The starting design was a 64-residue minibinder of three helices, directed against tetrahydromethanopterin S-methyltransferase subunit A 1. It could not be placed on this target with confidence, so how it sat was an open question. Every structure and binding effect described here came from computational prediction, and none was measured.

Target sequence: MNKLSDTIGKICEVLLPIPEEFYVGNTNSSICICTLSSIKLLKEIKNSKIFENVAIAGRLFTENKGIDSMIKHVNENKKIKTIIVCGKEVWGHKSGHSLFELHKNGIDNDKRIINSASPEPFLTVSNSEIQYFQKEITLVNLINETNIESIIKTIEKN

Starting binder sequence: SPLREIIRRILRILRRFFPDSPELSDILDAIEDALDSEDFDDDEEILYFFRDALHYFFEIARRR

Predicted structure:
Amino acid sequence: MNKLSDTIGKICEVLLPIPEEFYVGNTNSSICICTLSSIKLLKEIKNSKIFENVAIAGRLFTENKGIDSMIKHVNENKKIKTIIVCGKEVWGHKSGHSLFELHKNGIDNDKRIINSASPEPFLTVSNSEIQYFQKEITLVNLINETNIESIIKTIEKN
Amino acid sequence: SPLREIIRRILRILRRFFPDSPELSDILDAIEDALDSEDFDDDEEILYFFRDALHYFFEIARRR
Repeated sequence: MNKLSDTIGKICEVLLPIPEEFYVGNTNSSICICTLSSIKLLKEIKNSKIFENVAIAGRLFTENKGIDSMIKHVNENKKIKTIIVCGKEVWGHKSGHSLFELHKNGIDNDKRIINSASPEPFLTVSNSEIQYFQKEITLVNLINETNIESIIKTIEKN
Repeated sequence: SPLREIIRRILRILRRFFPDSPELSDILDAIEDALDSEDFDDDEEILYFFRDALHYFFEIARRR
């Protein structure tokens, strides 16, 4: 590991924090919204009347820890049945791409998301947690959709 | 945009700290290309993009 690169990375995290923003809405809803890198869209959804129909709205930033957290969350919250993935894809990390590849193909023996183009697509969650996600969760692909009216229509259909 | 010029200066500094890696140089080129070509609504979106791009760059740099 390059200590200089690690030190600079830690300084950037302090000076340019990446918030893990999520908002809890209607805990009886089965619908979650993932806005990827779009913080503006996340705030629009939070402030919309439609948020009364959403369990959680939040970001997905990384193809490893971020996806691990999402998989753990749906395993701990069995009411969740649908995740609408919208907003701009995360530059570089391609976390939206990896989430859909995980859902389609799972992980290999090295815990790598199969067919992922992300730089570090290795998970720590168990195979059974991933299988639950693959079997019980419907992903809706609206990657790069930033128009809240389209998101509202999608929520209303589910 | 003054923010874009600041970011370009940061990218130039990063090139000097990592001169012997074609992979890292290609990533910095791609960041600069995205900075120039993507439509950003405001400086806040530029900052979030750059934060994401730096995180990606250092993730790759750490692997080396």

Each mutant was made from, and compared with, the best design up to that point, called the current lead. All mutations were in the binder.

## Mutant 1

Ala30Leu + Asp52Glu + Tyr56Trp + Ala61Glu was inferior to the starting design by the score. All four mutations enlarged side chains, one in helix 2 and three in helix 3. Neither design had a reliable placement, so contacts could not explain the result.

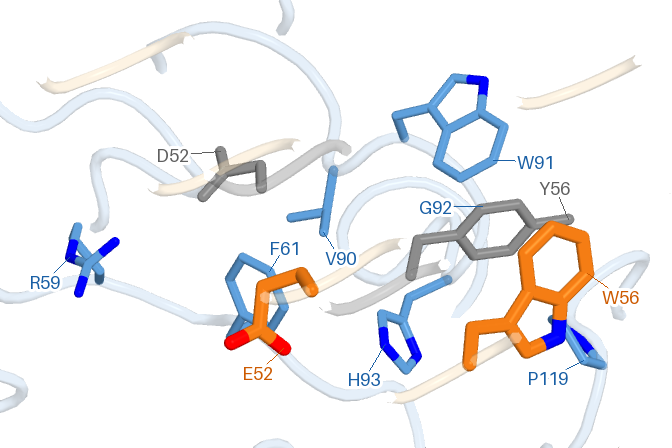
Tyr56Trp and Asp52Glu are shown with old side chains in gray, new ones in orange, and target residues, including Arg59, Phe61 and Trp91, in blue. These views use one predicted model apiece and draw its polar contacts as dashes; the description keeps to bonds found in a majority of the models.

## Mutant 2

Ile31Met + Glu45Val was expected to reduce affinity. It put a more flexible hydrophobic residue in helix 2 and removed a negative charge from helix 3. Valine tends to suit helices less than glutamate does, but with the binding mode still uncertain, no cause could be assigned.

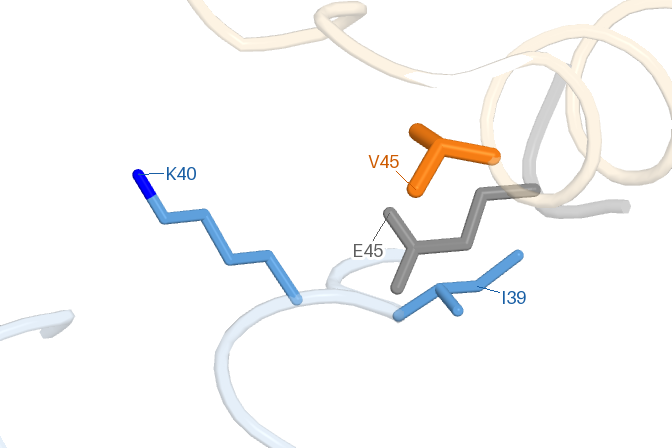
Glu45Val is shown near target Ile39 and Lys40, with the old binder laid onto the new pose.

## Mutant 3

Asp39Val + Asp52Glu was also inferior by the score, and the starting design remained the current lead. Removing a charge from the loop before helix 3 while lengthening an acidic side chain within that helix left the complex poorly defined.

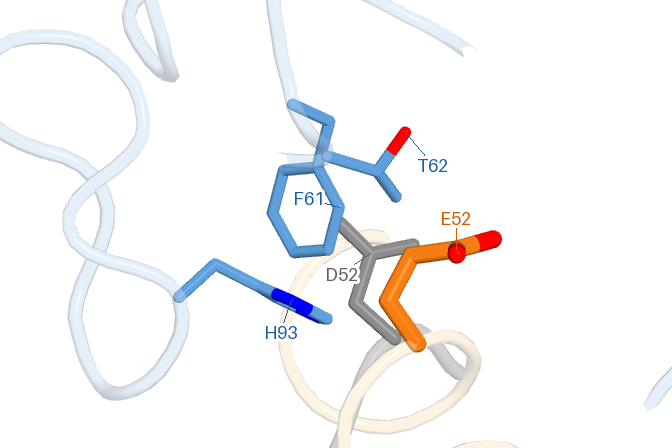
Asp52Glu is shown with target Phe61, Thr62 and His93, the old binder superimposed on the new pose.

## Mutant 4

Ala30Gly + Glu38Gln was expected to enhance affinity and became the current lead. The binder now adopted a credible pose, in which Gly30 in helix 2 and Gln38 in the following loop only grazed target Trp91. Losing a methyl group may have made room for the tryptophan, or losing a charge may have eased its approach, but the two effects were not separated.

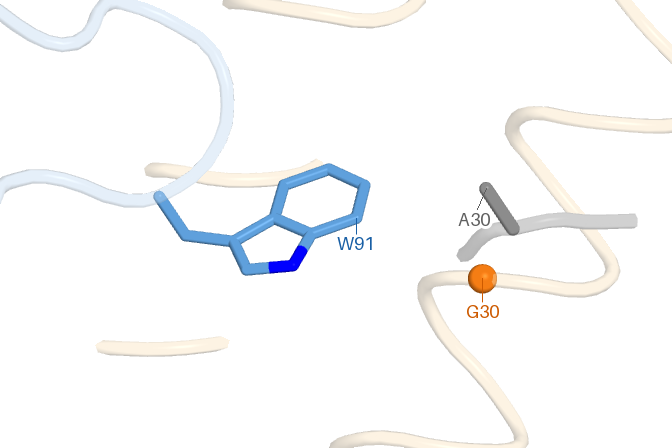
Ala30Gly is shown beside target Trp91.

## Mutant 5

Phe49Leu + Glu59Gln, both in helix 3, was inferior by the score and was discarded. In the current lead, Phe49 lay against target Trp91, while Glu59 hydrogen-bonded to target His93 close to the like-charged target Glu63. The mutant could not be placed reliably. Glutamine should have relieved that repulsion, so the loss of aromatic packing was a plausible, though unisolated, cause.

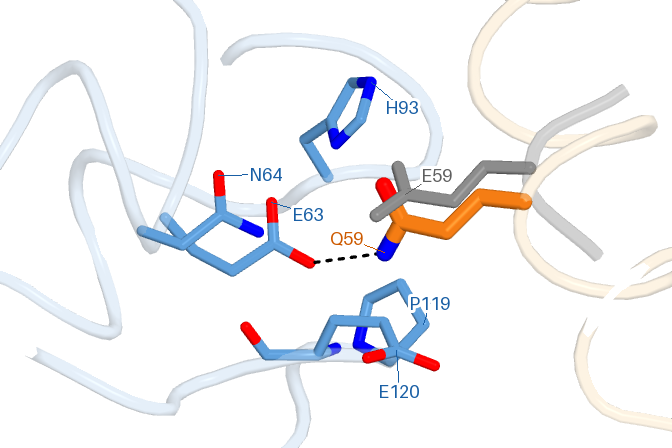
Glu59Gln is shown among target Glu63, Asn64, His93, Pro119 and Glu120.

## Mutant 6

Glu32Asp + Tyr56Phe was superior by the score and was carried forward. Position 32 made no persistent target contact in either form. Phe56, in helix 3, kept the tyrosine's packing against target loop residues Trp91, Gly92, His93 and Pro119, where a ring without a hydroxyl may have been easier to bury. The gain came despite a lost salt bridge between binder Glu44 and target Lys43.

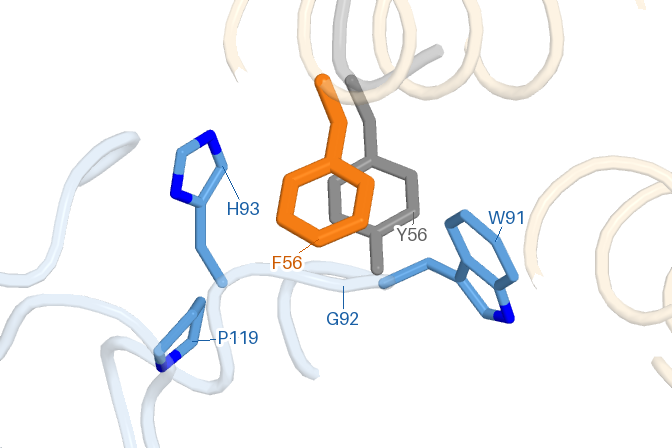
Tyr56Phe is shown against target Trp91, Gly92, His93 and Pro119.

## Mutant 7

Gln38Leu + Glu45Lys was expected to reduce affinity greatly and was not kept. Gln38 had merely brushed target Trp91, whereas Glu45 had formed a salt bridge with target Lys88. The charge reversal probably turned that attraction into repulsion, although the mutant had no dependable pose in which to check this.

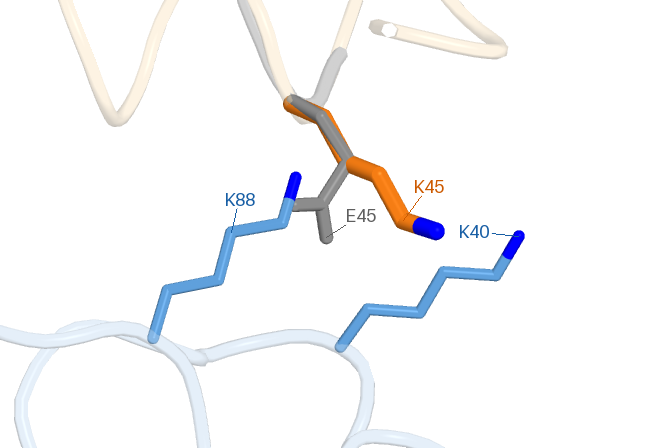
Glu45Lys is shown near target Lys40 and Lys88, with the mutant laid onto the earlier design's pose.

## Mutant 8

Arg15Lys + Ile60Arg gave a new current lead, with an expected enhancement of affinity. Neither original residue had engaged the target consistently, nor did Lys15 in helix 1. Arg60, however, reached from helix 3 to form a salt bridge with target Glu120, making this long, positive side chain the likelier contributor.

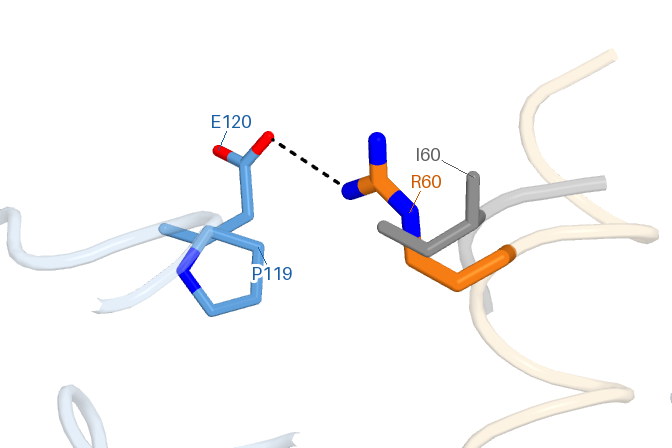
Ile60Arg is shown with target Pro119 and Glu120.

## Mutant 9

Asp41Glu + Tyr48Asn was superior by the score, and both mutations were retained. Loop residue 41 kept its salt bridge to target Lys40, and the smaller Asn48 still rested on target Ile39. Elsewhere, binder Phe17 met target Leu4, binder Arg51 met target Leu16, and binder His55 shifted its packing from target Leu16 to Glu13. The benefit may therefore have come from a resettling of the binder.

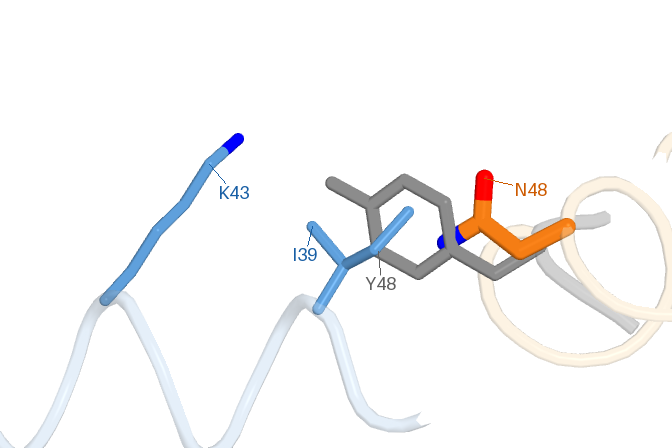
Tyr48Asn is shown beside target Ile39 and Lys43.

## Mutant 10

Phe17Leu + Phe56Tyr was expected to reduce affinity, leaving the current lead unchanged. Leu17 still touched target Leu4, and Tyr56 had the same partners as Phe56, so the contacts offered no clear explanation. The result agreed with the preference for phenylalanine suggested by mutant 6, though each comparison included a second mutation.

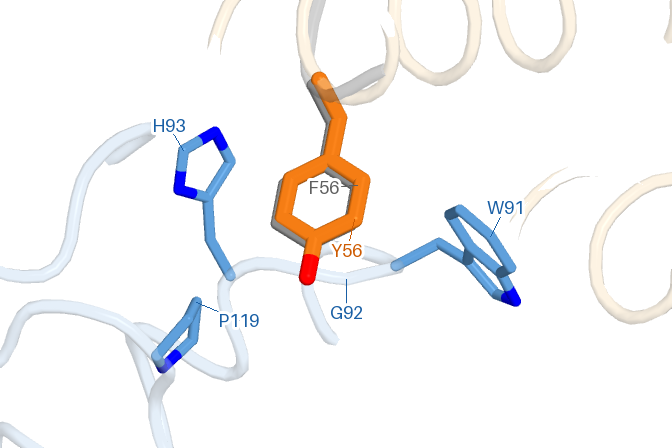
Phe56Tyr is shown against target Trp91, Gly92, His93 and Pro119.

## Mutant 11

Phe56Leu + Glu59Met was far inferior by the score and was dropped. Leu56 kept the ring's neighbors, and Met59 packed against target His93, Pro119 and Glu120, where glutamate had made only glancing contacts. However, binder Ile27 lost target Trp91, and binder His55 lost both its packing on target Glu13 and its hydrogen bond to the backbone of target Leu16. Replacing the flat ring, or adding methionine nearby, may have disturbed the wider fit.

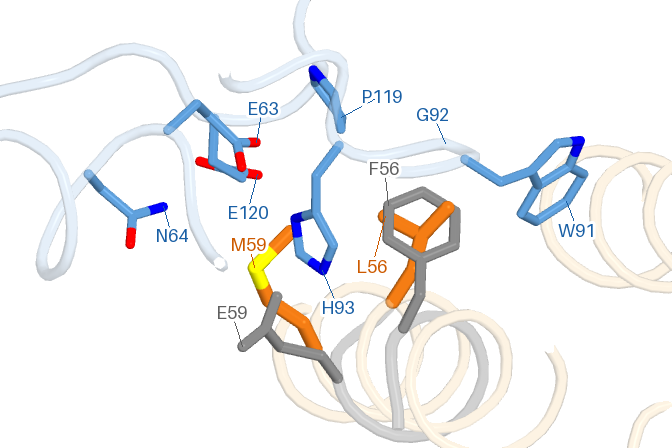
Phe56Leu and Glu59Met are shown with target residues including Trp91, His93, Pro119 and Glu120.

## Mutant 12

For Phe40Val + Phe58Gln, reduced affinity was expected, and neither mutation was kept. Loop residue 40 lost its light contact with target Lys88, and nearby binder residues lost polar links: Asp39 and Glu45 to target Lys88, and Glu41 to target Lys40. Phe58 had covered Ile8 and Gly9 on a target helix, whereas Gln58 reached only Gly9. New packing by binder Phe18 and Ala34 apparently did not compensate.

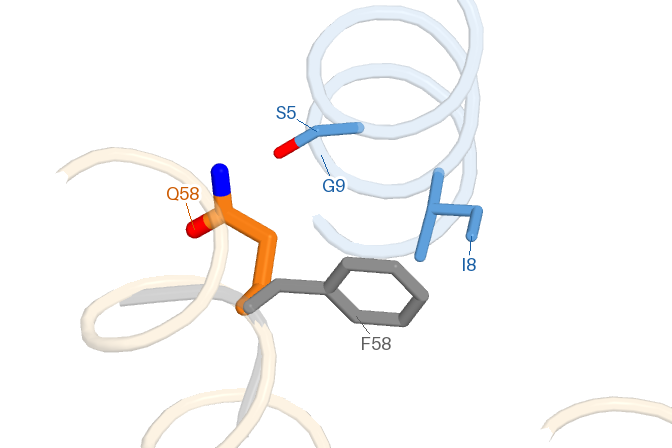
Phe58Gln is shown beside target Ser5, Ile8 and Gly9.

## Mutant 13

Leu14Ile + Arg64Gln was superior by the score and became the current lead. Position 14 in helix 1 had no lasting target contact, and the terminal residue only skimmed target Asn2 before and after. Binder Arg60 gained packing against target Pro119, which suggested an indirect effect that neither mutation's own contacts explained.

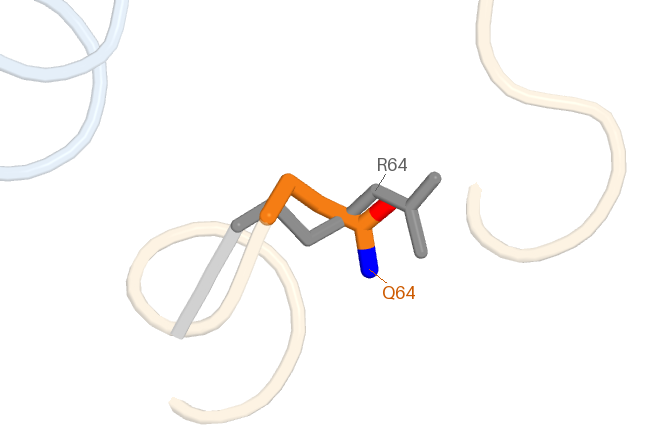
Arg64Gln is shown with no target residue close enough to be drawn.

## Mutant 14

Phe17Leu + Phe58Ala was expected to leave affinity about unchanged, so the current lead stood. Leu17 maintained contact with target Leu4. Phe58 had lain across target Ile8, Gly9 and Cys12, while alanine scarcely reached the first two. In possible compensation, binder Phe18 settled against target Leu4 and Ile8, and binder His55 hydrogen-bonded to the backbone of target Cys12.

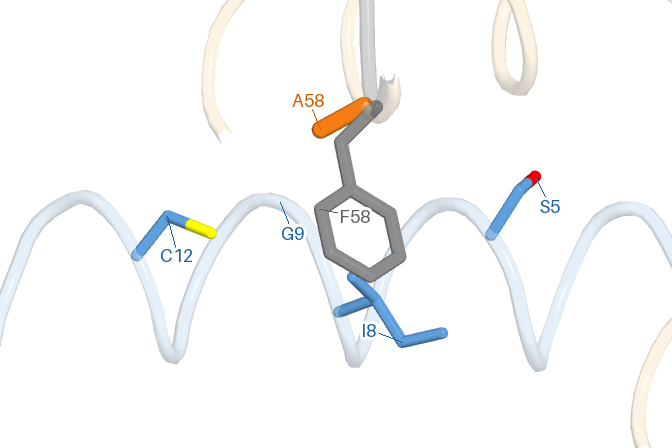
Phe58Ala is shown with target Ser5, Ile8, Gly9 and Cys12.

## Mutant 15

Lys15Arg + Ser37Thr + Leu47Phe + Phe58Ala was expected to enhance affinity, and all four mutations were adopted. Positions 15 and 37 made no stable target contacts, but Phe47 reached target Leu16, which leucine had not. Ala58 rested on target Ile8, binder Phe18 again gained target Leu4 and Ile8, and binder Leu54 gained target Cys12. This broader hydrophobic packing may have outweighed two losses, the salt bridge from binder Asp52 to target Arg59 and the contact of binder His55 with target Glu13. No single mutation could be credited.

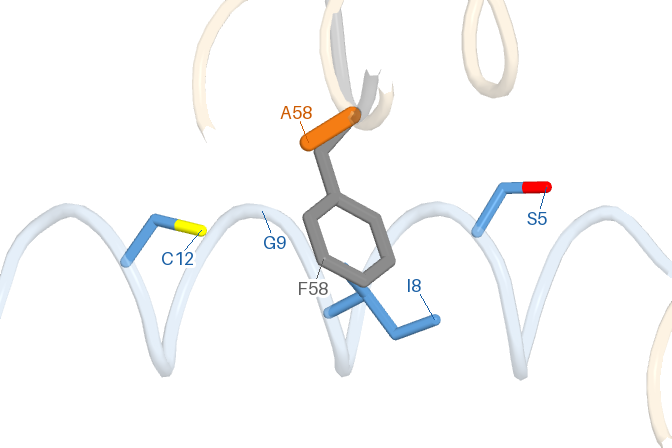
Phe58Ala is shown facing target Ser5, Ile8, Gly9 and Cys12.

## Mutant 16

Ile31Phe + Phe49Glu + Ala58Val + Glu59Leu was markedly inferior by the score and was set aside. Ile31 and Phe49 had both pressed against target Trp91, Ala58 had met target Ile8, and Glu59 had lightly touched target His93. The mutant lacked a trustworthy pose. Extra bulk and a negative charge beside the tryptophan were plausible causes, although the other two mutations could have contributed.

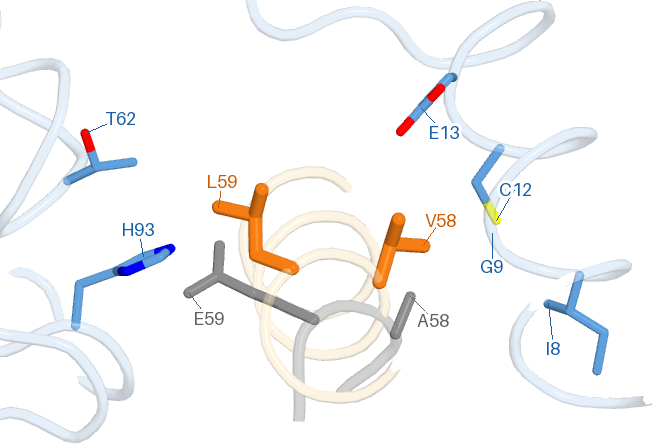
Ala58Val and Glu59Leu are shown with target residues including Ile8, Cys12 and His93.

## Mutant 17

Asp52Phe + Phe57Tyr + Arg60Tyr + Arg62Asn was expected to reduce affinity sharply and was rejected. Phe52 added target Ile18, Ser37 and Val90 to the existing contact with target Phe61, and Tyr57 reached target Ile8. However, Tyr60 lost the packing on target Pro119 and the salt bridge to target Glu120. Arg62 had lain on target Ser5 and Gly9 and paired with target Asp6 and Glu13, whereas Asn62 made only a hydrogen bond to Ser5. The added contacts apparently could not replace those of the two arginines.

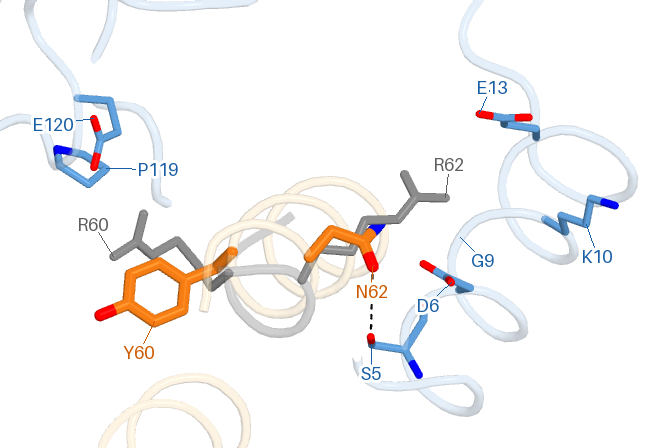
Arg62Asn and Arg60Tyr are shown with target residues including Ser5, Asp6, Glu13, Pro119 and Glu120.

## The resulting design and the target's preferences

Mutant 15 was the best design overall, far superior to the start by the score and with a confidently predicted interface. It carried Leu14Ile + Ala30Gly + Glu32Asp + Ser37Thr + Glu38Gln + Asp41Glu + Leu47Phe + Tyr48Asn + Tyr56Phe + Phe58Ala + Ile60Arg + Arg64Gln, position 15 having returned to arginine.

Final binder sequence: SPLREIIRRILRIIRRFFPDSPELSDILDGIDDALDTQDFEDDEEIFNFFRDALHFFAERARRQ

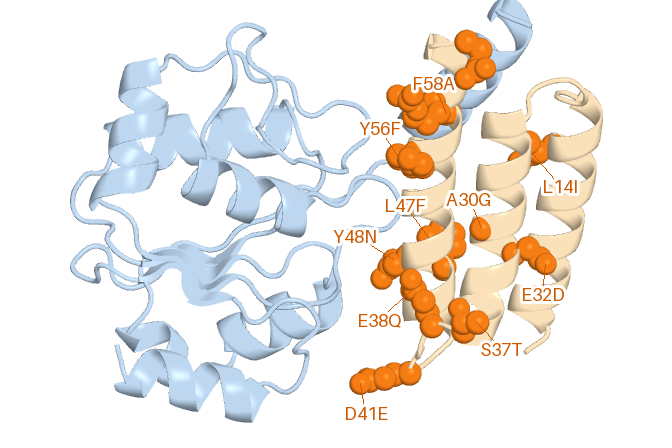
The whole final complex is shown with the target in pale blue, the binder in pale orange, and side chains that differ from the start as orange spheres.

The predictions favored an interface carried mainly by helix 3, although individual preferences had to be inferred from combined mutations. Target Trp91 was best served by a hydrophobic surround of binder Ile27, Ile31, Phe49, Ala53 and Phe56, with glycine nearby at position 30. A second hydrophobic surface, target Leu4, Ile8, Cys12 and Leu16, was covered by binder Phe17, Phe18, Phe47, Leu54 and the small Ala58, while binder His55 hydrogen-bonded to the target backbone.

Around these surfaces, the predictions favored complementary charges: acidic residues at binder positions 41 and 45 for target Lys40 and Lys88, arginine at 60 for target Glu120, and arginine at 62 for target Asp6 and Glu13. They disfavored mutants that replaced phenylalanine at binder positions 40, 49 or 56, reversed the charge at 45, or gave up the two arginines, even when new packing appeared elsewhere.